# Editing a nanobody against TBC domain-containing protein kinase-like protein

The target is the Rab-GAP TBC domain of human TBC domain-containing protein kinase-like protein.

Target sequence: DIPPLMRGLTWAALLGVEGAIHAKYDAIDKDTPIPTDRQIEVDIPRCHQYDELLSSPEGHAKFRRVLKAWVVSHPDLVYWQGLDSLCAPFLYLNFNNEALAYACMSAFIPKYLYNFFLKDNSHVIQEYLTVFSQMIAFHDPELSNHLNEIGFIPDLYAIPWFLTMFTHVFPLHKIFHLWDTLLLGN

Starting nanobody, numbered sequentially along the chain: EVQLLESGGGEVQPGGSLRLSCAASGFAVIGSLMSWYRQAPGKQREWVSIIAPFNIIHYAESVKGRFTISRDNAKNTLYLQMSSLRAEDTAVYYCARARGYGDPRDPDAYDYWGQGTLVTVKP

Computed backbone of the complex, before any changes:
């Protein structure tokens, strides 16, 4: 386990964040309007709305800036619904250091989510979902049977799970432990 | 402001076809989880089909093989191509954007809805 006070810096190190992060972040144009601004505004209020820090006006302003910076600096990538939820752990841990939150998010996405951004990735995603369903059936048949009984359709639920690396499903304190394990295992 | 505007409804003979459109503004359809729902008179709103990011598509059993969901990213528009229409397909059809969490077949998982377009299949 990573000590809570060290988690922000430890994640940055594990993600290989280095160099002039403040200069890079400050250089990104966060003020000129872009079409994606509307979607960011729609998504932010729905993100972790029960967390006092992230749901505050200051938290929303930081979300807006970090997400906008990501969109502006990655013009070949598609903003997807749930990217704000993916951003949330980095912003929470680095609430007073937006540049570090941005740098960590920017390193995380290509490392763990690269295949979702390929132009023709539908067959890869279907493979992930098939393997995921088979692993559940093999390792936890009781859960698998229950999911079948209630009509669970893996594609409909698992895509949001993978696109947000479970940040849409679990509260932040559980995400911290899950992502600690993820980052340490790589 | 998010807006969803359905069109293309009308009257059709049994076995006929219609294409419904849902013009979206305030967000990009390509990155969103979008569904069609329908509501027949006196009945609950019923899930029809969903298209998710990366072209993951599913249909309700009652329409599988007859309806096709699609989108045009350049026009930011969602479509439902309906064929082999039956009397039981008569309903007001709605497009909706999912919140991204919860059961996509539950209307409570959706926070933006269009006003609907009426499809009537004549006897």
């Amino acid at each position: 386990d990573i000590p809570p006070l060290m988690r922000g810096l430890t994640w940055a190190a594990l993600l290989g964040v280095e160099g002039a992060i403040h200069a890079k972040y400050d250089a990104i144009d966060k003020d000129t309007p872009i079409p994606t601004d509307r979607q960011i505004e729609v998504d932010i209020p729905r993100c972790h709305q029960y967390d006092e820090l992230l749901s505050s006006p200051e938290g929303h302003a930081k979300f807006r800036r970090v997400l906008k910076a990501w969109v502006v600096s990655h013009p070949d990538l598609v903003y997807w619904q749930g990217l704000d939820s993916l951003c949330a752990p980095f912003l929470y841990l680095n609430f007073n250091n937006e540049a570090l939150a941005y740098a960590c998010m920017s390193a995380f996405i290509p490392k763990y989510l690269y295949n979702f951004f390929l132009k023709d990735n539908s067959h890869v995603i279907q493979e992930y979902l098939t393997v995921f369903s088979q692993m559940i059936a093999f390792h936890d048949p009781e859960l698998s049977n229950h999911l079948n009984e209630i009509g669970f359709i893996p594609d409909l639920y698992a895509i949001p799970w993978f696109l947000t690396m479970f940040t849409h499903v679990f509260p932040l304190h559980k995400i911290f432990h899950l992502w600690d394990t993820l980052l340490l295992g790589n | 402001e998010v807006q969803l505007l359905e069109s293309g409804g009308g009257e059709v003979q049994p076995g006929g076809s219609l294409r419904l459109s849902c013009a979206a503004s305030g967000f990009a359809v390509i990155g969103s989880l979008m569904s069609w729902y329908r509501q027949a008179p006196g009945k609950q709103r019923e899930w029809v089909s969903i298209i998710a990011p990366f072209n993951i598509i599913h249909y309700a059993e009652s329409v599988k093989g007859r309806f096709t969901i699609s989108r045009d990213n350049a026009k930011n528009t969602l479509y439902l191509q309906m064929s082999s229409l039956r009397a039981e397909d008569t309903a007001v059809y709605y497009c909706a954007r999912a919140r991204g969490y919860g059961d996509p077949r539950d209307p409570d998982a959706y926070d933006y809805w269009g006003q609907g377009t009426l499809v009537t299949v004549k006897p």

All structures and binding changes here are computed predictions, unconfirmed by measurement.

## Round 1: Phe27 to Arg

Phe27, in the binder's CDR1 loop, rests against target Gln39. If we change it to Arg, the prediction is looser binding. No reliable bound arrangement emerges, so contacts cannot explain why. The starting design remains the template, our best so far.

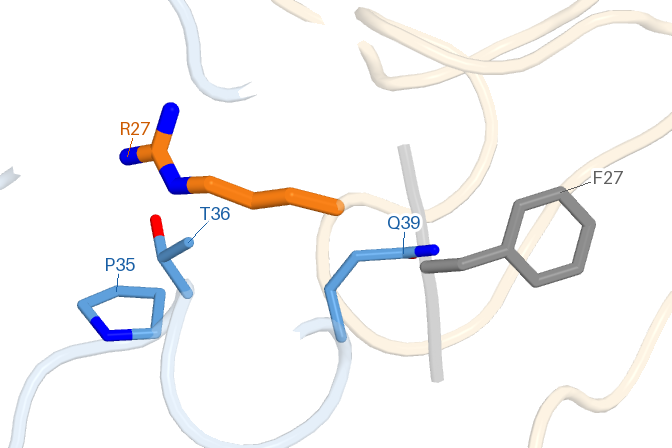
Phe27 to Arg, with the old side chain gray, the new one orange, and target Pro35, Thr36 and Gln39 blue. Dashes in these pictures mark polar contacts in a single prediction; a bond that most other predictions lack is treated as absent in the text.

## Round 2: Ala98 to Arg, Arg105 to Tyr

In CDR3, Ala98's backbone hydrogen-bonds to target Gln81, and Arg105 bonds to the backbone of target Gly151. With both edits, the modelled binder appears to bind just as tightly. Tyr105 preserves the Gly151 bond, which may explain the tolerance, while Arg98 only grazes Gln81. Neither is kept.

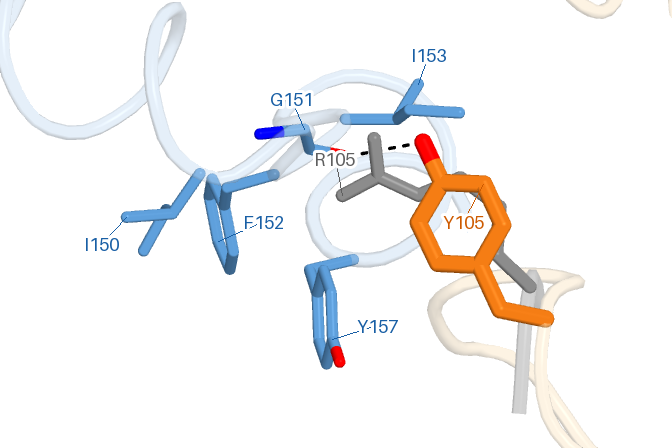
Arg105 to Tyr beside target Gly151, Ile153 and Tyr157.

## Round 3: Arg99 to Glu, Arg105 to Tyr

Arg99 bonds through its backbone to target Gln81, and Arg105 bonds to target Gly151. With these edits, the predicted complex seems just as tightly bound. Both bonds survive, and Glu99 meets target Arg46 without forming a salt bridge, perhaps why reversing the charge brings no evident gain. The template stands.

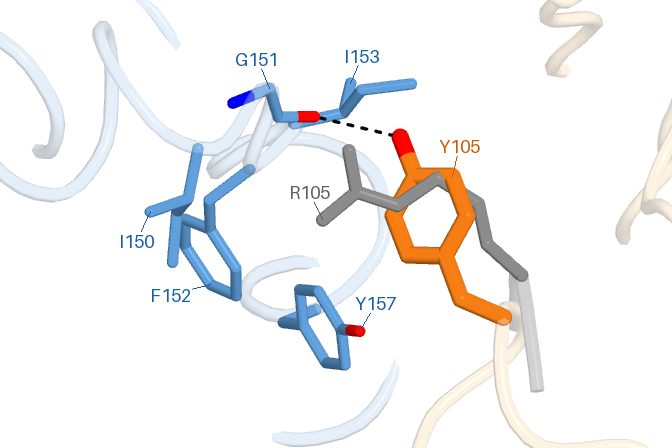
Arg105 to Tyr near target Gly151, Phe152 and Ile153.

## Round 4: His58 to Phe, Ala98 to Leu, Gly100 to Pro

His58 in CDR2 touches target Ile153, Asp155 and Leu156. Ala98 bonds to target Gln81, which Gly100 only brushes. If we introduce all three edits, we can expect steady binding. Phe58 meets target Leu156 and Ile159, Leu98 retains its bond, and Pro100 touches Gln81. Binder Arg99 loses its Gln81 bond, possibly offsetting the gains. None is kept.

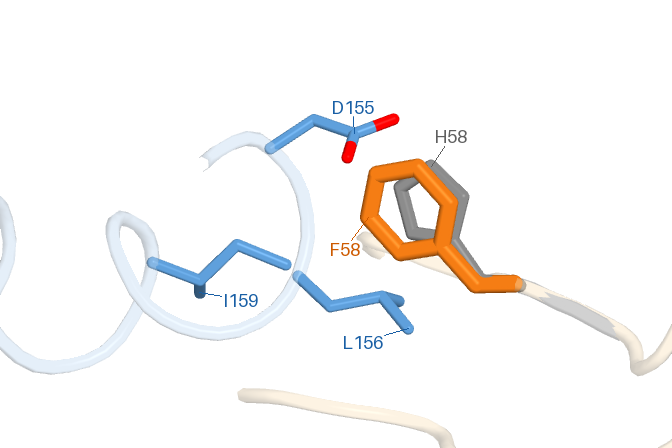
His58 to Phe near target Asp155, Leu156 and Ile159, with the old binder overlaid on the new pose.

## Round 5: Ala28 to Asp

Ala28's backbone hydrogen-bonds to target Gln39. With Asp here, the binder is predicted to hold just as tightly. The bond persists, probably because it needs no particular side chain. Ala stays.

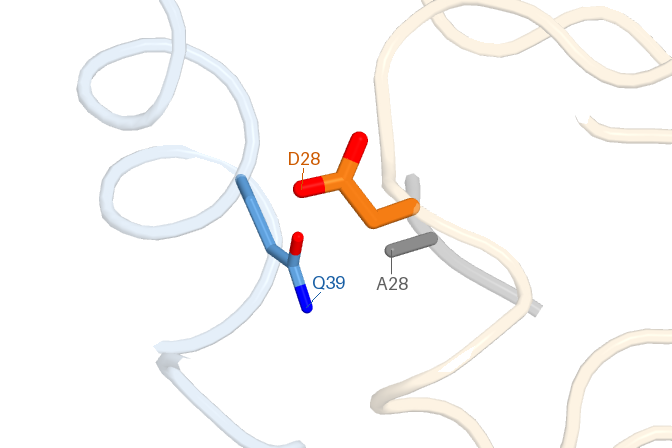
Ala28 to Asp beside target Gln39.

## Round 6: His58 to Val, Tyr101 to Phe

His58 lies against target Ile153, Asp155 and Leu156, while Tyr101 in CDR3 touches target His168. With both edits, the computed complex seems more tightly bound.

Val58 retains Asp155 and Leu156. Phe101 keeps His168 and settles among target Gln81, Gly82, Ile159, Pro160, Leu163 and Thr164. Burying an unpaired hydroxyl is costly, so removing it plausibly lets the ring enter this partly hydrophobic site, although neither edit is tested alone. Both join the template.

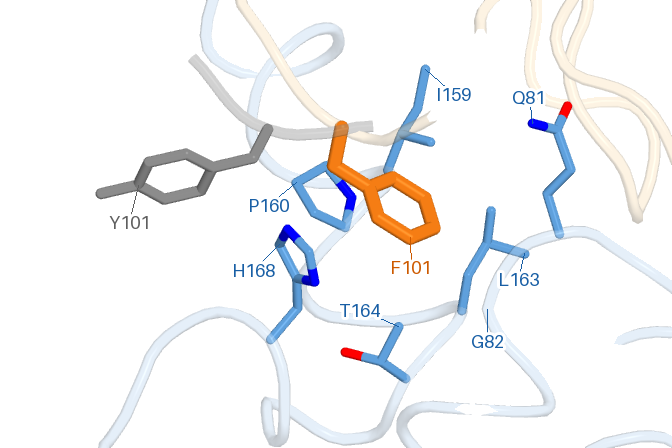
Tyr101 to Phe among target Gln81, Pro160, Leu163, Thr164 and His168.

## Round 7: Ala98 to Leu, Arg99 to Ala, Gly100 to Tyr

The backbones of Ala98 and Arg99 bond to target Gln81, which Gly100 skims. Arg99 also sits against the like-charged target Arg46. If we make these edits, predicted binding holds steady.

Both bonds remain, and Ala99 adds a backbone bond to Arg46. Tyr100 touches target Arg46 and His168 and bonds to Ser85. However, binder Trp47 and Arg105 leave target Leu156, which may cancel the benefit. The template is unchanged.

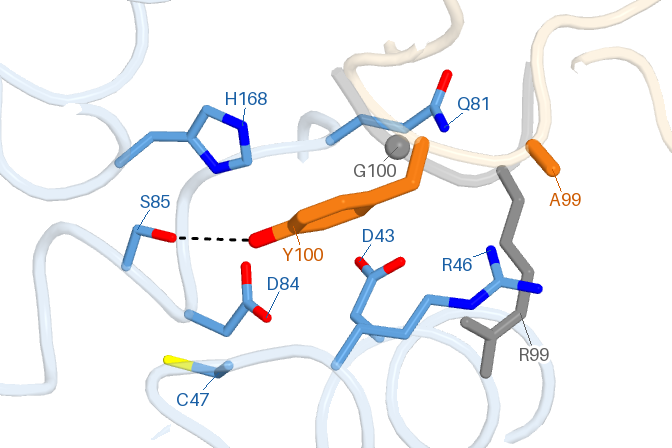
Gly100 to Tyr and Arg99 to Ala near target Arg46, Gln81, Ser85 and His168.

## Round 8: Ile56 to Met, Arg97 to Gln

Ile56 in CDR2 touches target Ile159, while Arg97 in CDR3 bonds to target Gln39 and leans on Gln81. With both edits, the modelled binder appears to bind just as tightly. Met56 adds target Asp155 and Gln97 hydrogen-bonds to Gln81, suggesting that a neutral polar residue can serve at 97. Neither is adopted.

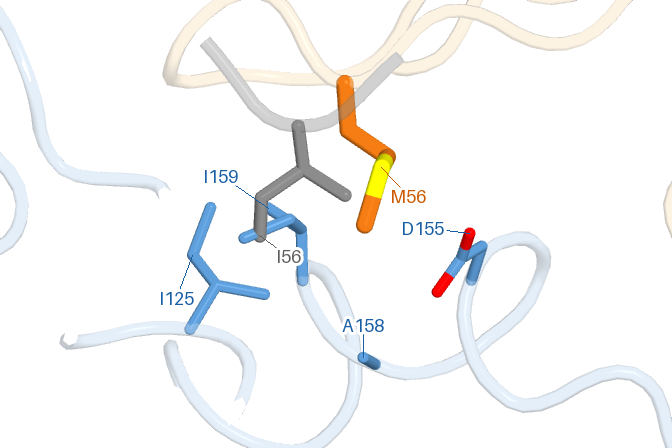
Ile56 to Met near target Asp155 and Ile159.

## Round 9: Arg97 to His

Arg97 reaches target Gln39 and Gln81. With His in its place, the predicted complex seems more loosely bound. His97 loses the Gln39 bond and scarcely reaches Gln81. Since Gln was tolerated, the likely problem is a short, stiff side chain that finds no hydrogen bond. Arg stays.

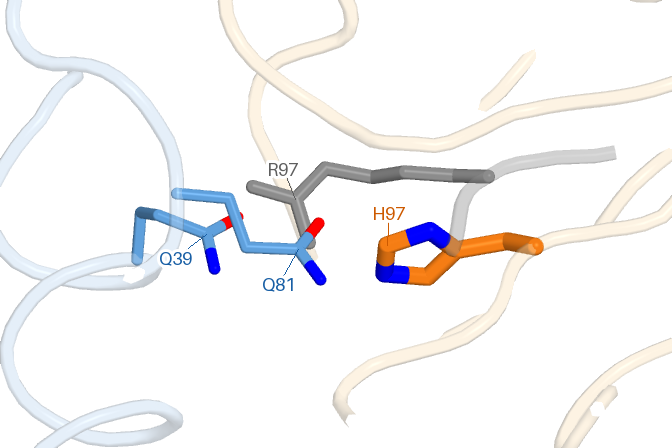
Arg97 to His beside target Gln39 and Gln81.

## Round 10: Ala52 to Phe, Arg99 to Ala

Ala52 in CDR2 touches target Ile159, and Arg99 bonds to target Gln81 while lying against Arg46. If we introduce both edits, the prediction is tighter binding.

Phe52 covers target Ile159 and Pro160, while Ala99 makes little contact. Added hydrophobic burial and relief of charge repulsion could both help. Ala99 brought no net gain in round 7's combination, which hints at the ring without proving it. Both enter the template.

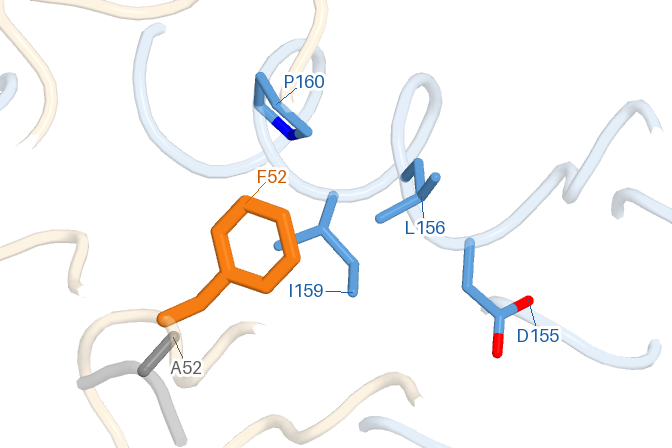
Ala52 to Phe near target Leu156, Ile159 and Pro160.

## Round 11: Phe52 to Tyr, Ala98 to Leu, Asp111 to Ala

Phe52 covers target Ile159 and Pro160, Ala98 bonds to target Gln81, and Asp111 in CDR3 forms a salt bridge with target Arg46. With these edits, the binder is expected to bind just as tightly. Tyr52 adds a bond to target Leu156's backbone, Leu98 keeps its bond, and the salt bridge disappears. Gain and loss may balance, and the template stands.

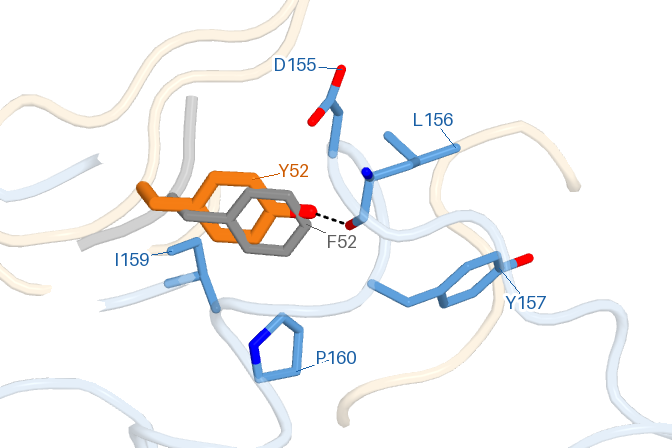
Phe52 to Tyr near target Leu156, Ile159 and Pro160.

## Round 12: Tyr112 to Met

Tyr112, at the end of CDR3, rests on target Val42. With Met here, the computed complex seems just as tightly bound. Met makes the same contact, so a ring appears unnecessary. The edit is not kept.

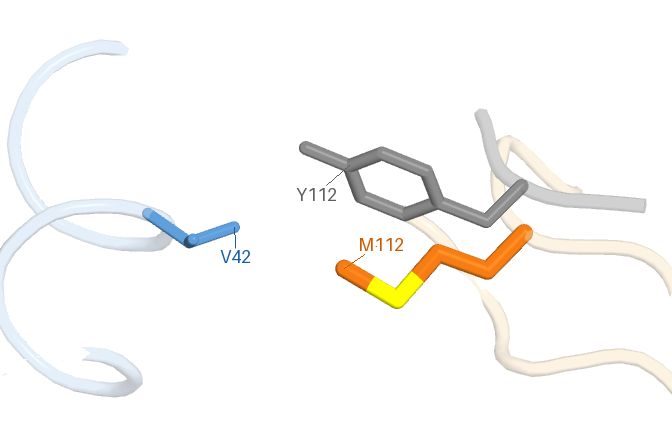
Tyr112 to Met beside target Val42.

## Round 13: Ala28 to Leu, Asp111 to Ala

Ala28 bonds to target Gln39, and Asp111 pairs with target Arg46. If we make both edits, we can expect steady binding. Leu28 only skims target Pro35, Thr36 and Gln39, and both the hydrogen bond and the salt bridge vanish. The contacts do not explain why this costs so little. Neither edit is retained.

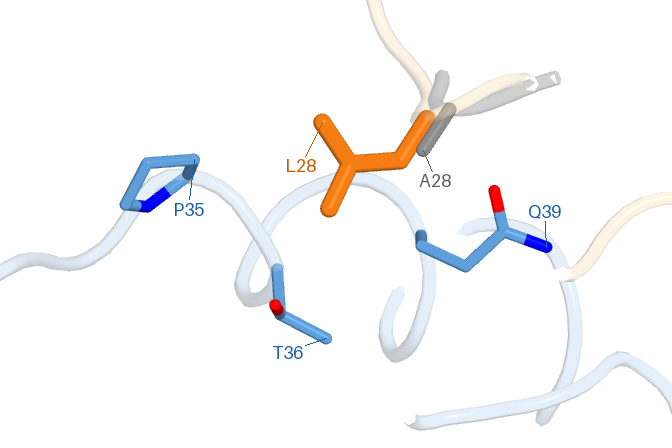
Ala28 to Leu near target Pro35, Thr36 and Gln39.

## Round 14: Leu33 to Ile, Ala98 to Leu, Gly100 to Tyr

Leu33 in CDR1 and Ala98 both make backbone bonds to target Gln81, which Gly100 hardly reaches. With all three edits, the modelled binder appears to bind slightly more tightly.

Ile33 and Leu98 preserve the bonds, and Tyr100 lies against target Arg46. Aromatic rings suit arginine's flat, charged end, but Leu98 and Tyr100 also featured in the neutral round 7, so Ile33 or the newer template may matter. All three carry forward.

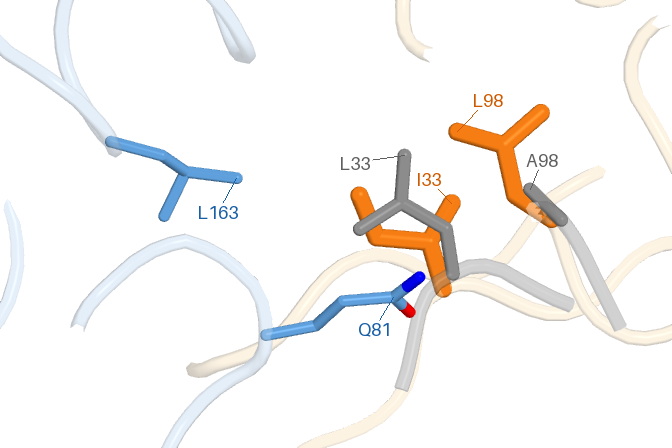
Leu33 to Ile and Ala98 to Leu near target Gln81 and Leu163.

## Round 15: Ile30 to Trp, Ser32 to Gln

In CDR1, Ile30 touches target Val78, and Ser32 brushes target Gln39 and Gln81. With both edits, the predicted complex seems more loosely bound. Trp30 still meets Val78 and Gln32 presses on Gln39, but binder Ala28 loses its Gln39 bond. The added bulk may displace the loop. Both are dropped.

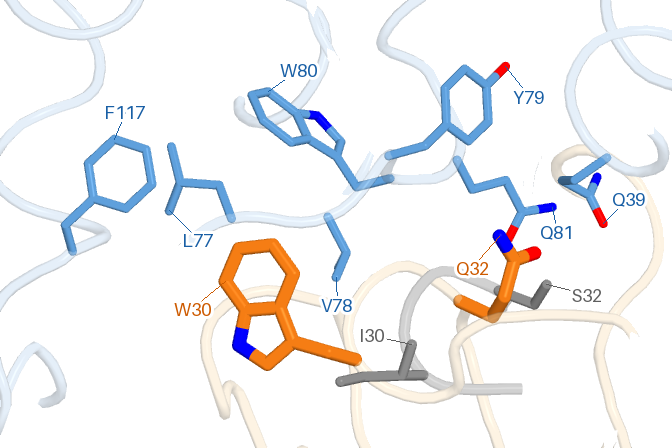
Ile30 to Trp and Ser32 to Gln near target Gln39, Val78 and Gln81.

## Round 16: Phe52 to Tyr, Tyr100 to Val

Phe52 contacts target Leu156, Ile159 and Pro160, and Tyr100 lies on target Arg46. If we introduce these edits, the prediction is looser binding. Tyr52 bonds to Leu156's backbone, while Val100 finds no lasting partner. Tyr52 was tolerated in round 11, making Val100 the likelier cause. The template stays.

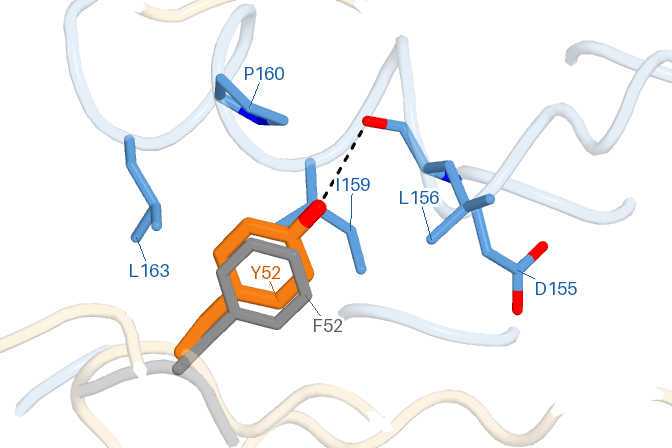
Phe52 to Tyr among target Leu156, Ile159, Pro160 and Leu163.

## Round 17: Ala28 to Leu

Ala28 holds target Gln39 through its backbone. With Leu here, the binder is predicted to bind slightly more tightly. Leu28 keeps that bond and reaches target Pro35, probably adding a little hydrophobic burial. It did neither firmly in round 13, on an earlier template and alongside Ala111, so context seems to matter. Leu28 joins the template.

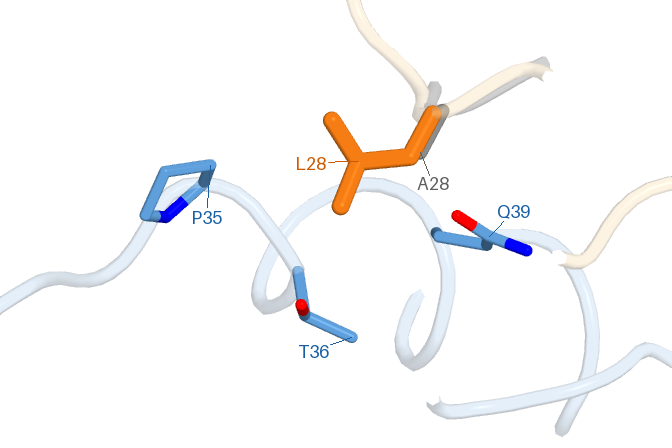
Ala28 to Leu beside target Pro35, Thr36 and Gln39.

## Round 18: Phe52 to Tyr, Val58 to Phe

Phe52 covers target Leu156, Ile159 and Pro160, and Val58 touches target Asp155 and Leu156. With both edits, the computed complex seems just as tightly bound. Tyr52 bonds to Leu156 and Phe58 adds Ile159, but binder Phe27 and Leu28 lose their hold on target Gln39, perhaps an even trade. Neither is kept.

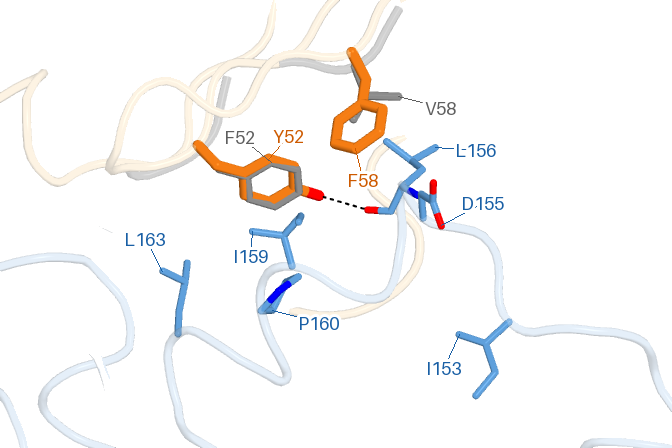
Phe52 to Tyr and Val58 to Phe near target Asp155, Leu156, Ile159 and Pro160.

## Round 19: Phe27 to Thr, Phe101 to His, Pro104 to Leu

Phe27 touches target Gln39, and Phe101 sits among target Gly82, Pro160, Thr164 and His168. Pro104 in CDR3 rests on target Leu156 and Tyr157. If we make all three edits, we can expect looser binding.

Thr27 bonds to Gln39, His101 shifts to target His168 and Val169, and Leu104 moves to Pro160. Like the original Tyr, the polar His101 misses most of the site that Phe fills. That is a plausible cause, though any of the edits could contribute. All are dropped.

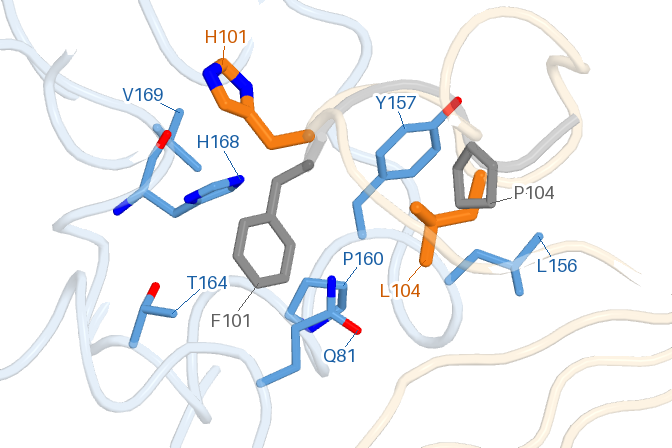
Phe101 to His and Pro104 to Leu near target Leu156, Tyr157, Pro160, His168 and Val169.

## The edits carried forward

The best design is the template from round 17. It carries Ala28 to Leu, Leu33 to Ile, Ala52 to Phe, His58 to Val, Ala98 to Leu, Arg99 to Ala, Gly100 to Tyr and Tyr101 to Phe. Its predicted binding is far better than the starting design's, with moderate confidence in the modelled interface.

Final sequence: EVQLLESGGGEVQPGGSLRLSCAASGFLVIGSIMSWYRQAPGKQREWVSIIFPFNIIVYAESVKGRFTISRDNAKNTLYLQMSSLRAEDTAVYYCARLAYFGDPRDPDAYDYWGQGTLVTVKP

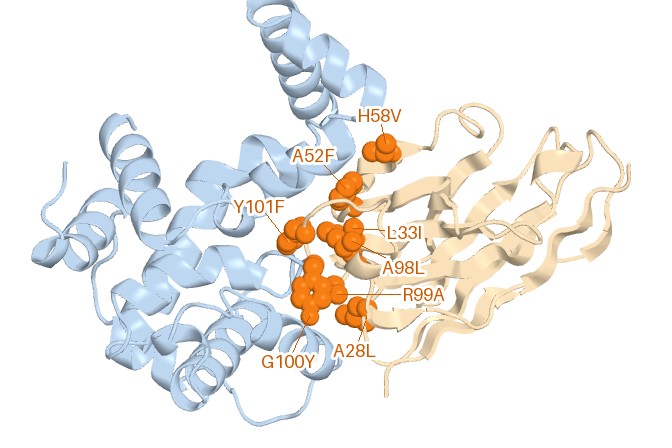
The final complex, with the target pale blue, the binder pale orange and the changed side chains as orange spheres.

## What this target wants from a binder

The predictions favor hydrophobic cover for the target surface from Leu156 to His168. Binder Phe52 and Phe101 sit there, each having arrived with a partner edit in one of the clearest gains. Binder Trp47, Pro53, Phe54, Ile56, Val58 and Pro104 extend that cover.

On the polar side, the models favor backbone bonds from binder positions 31, 33 and 98 to target Gln81, plus a flexible hydrogen-bonding side chain, Arg or Gln, at 97. Near target Arg46, the favored design has a small neutral residue at 99 and an aromatic at 100, while the Asp111 salt bridge seems dispensable in the combinations tried. Leu28 offers a slight predicted gain when it reaches target Pro35.

The predictions argue against Arg at 27 and His at 97. They also disfavor Trp30 with Gln32, and the combinations containing Val100 or His101, although the individual blame there is uncertain.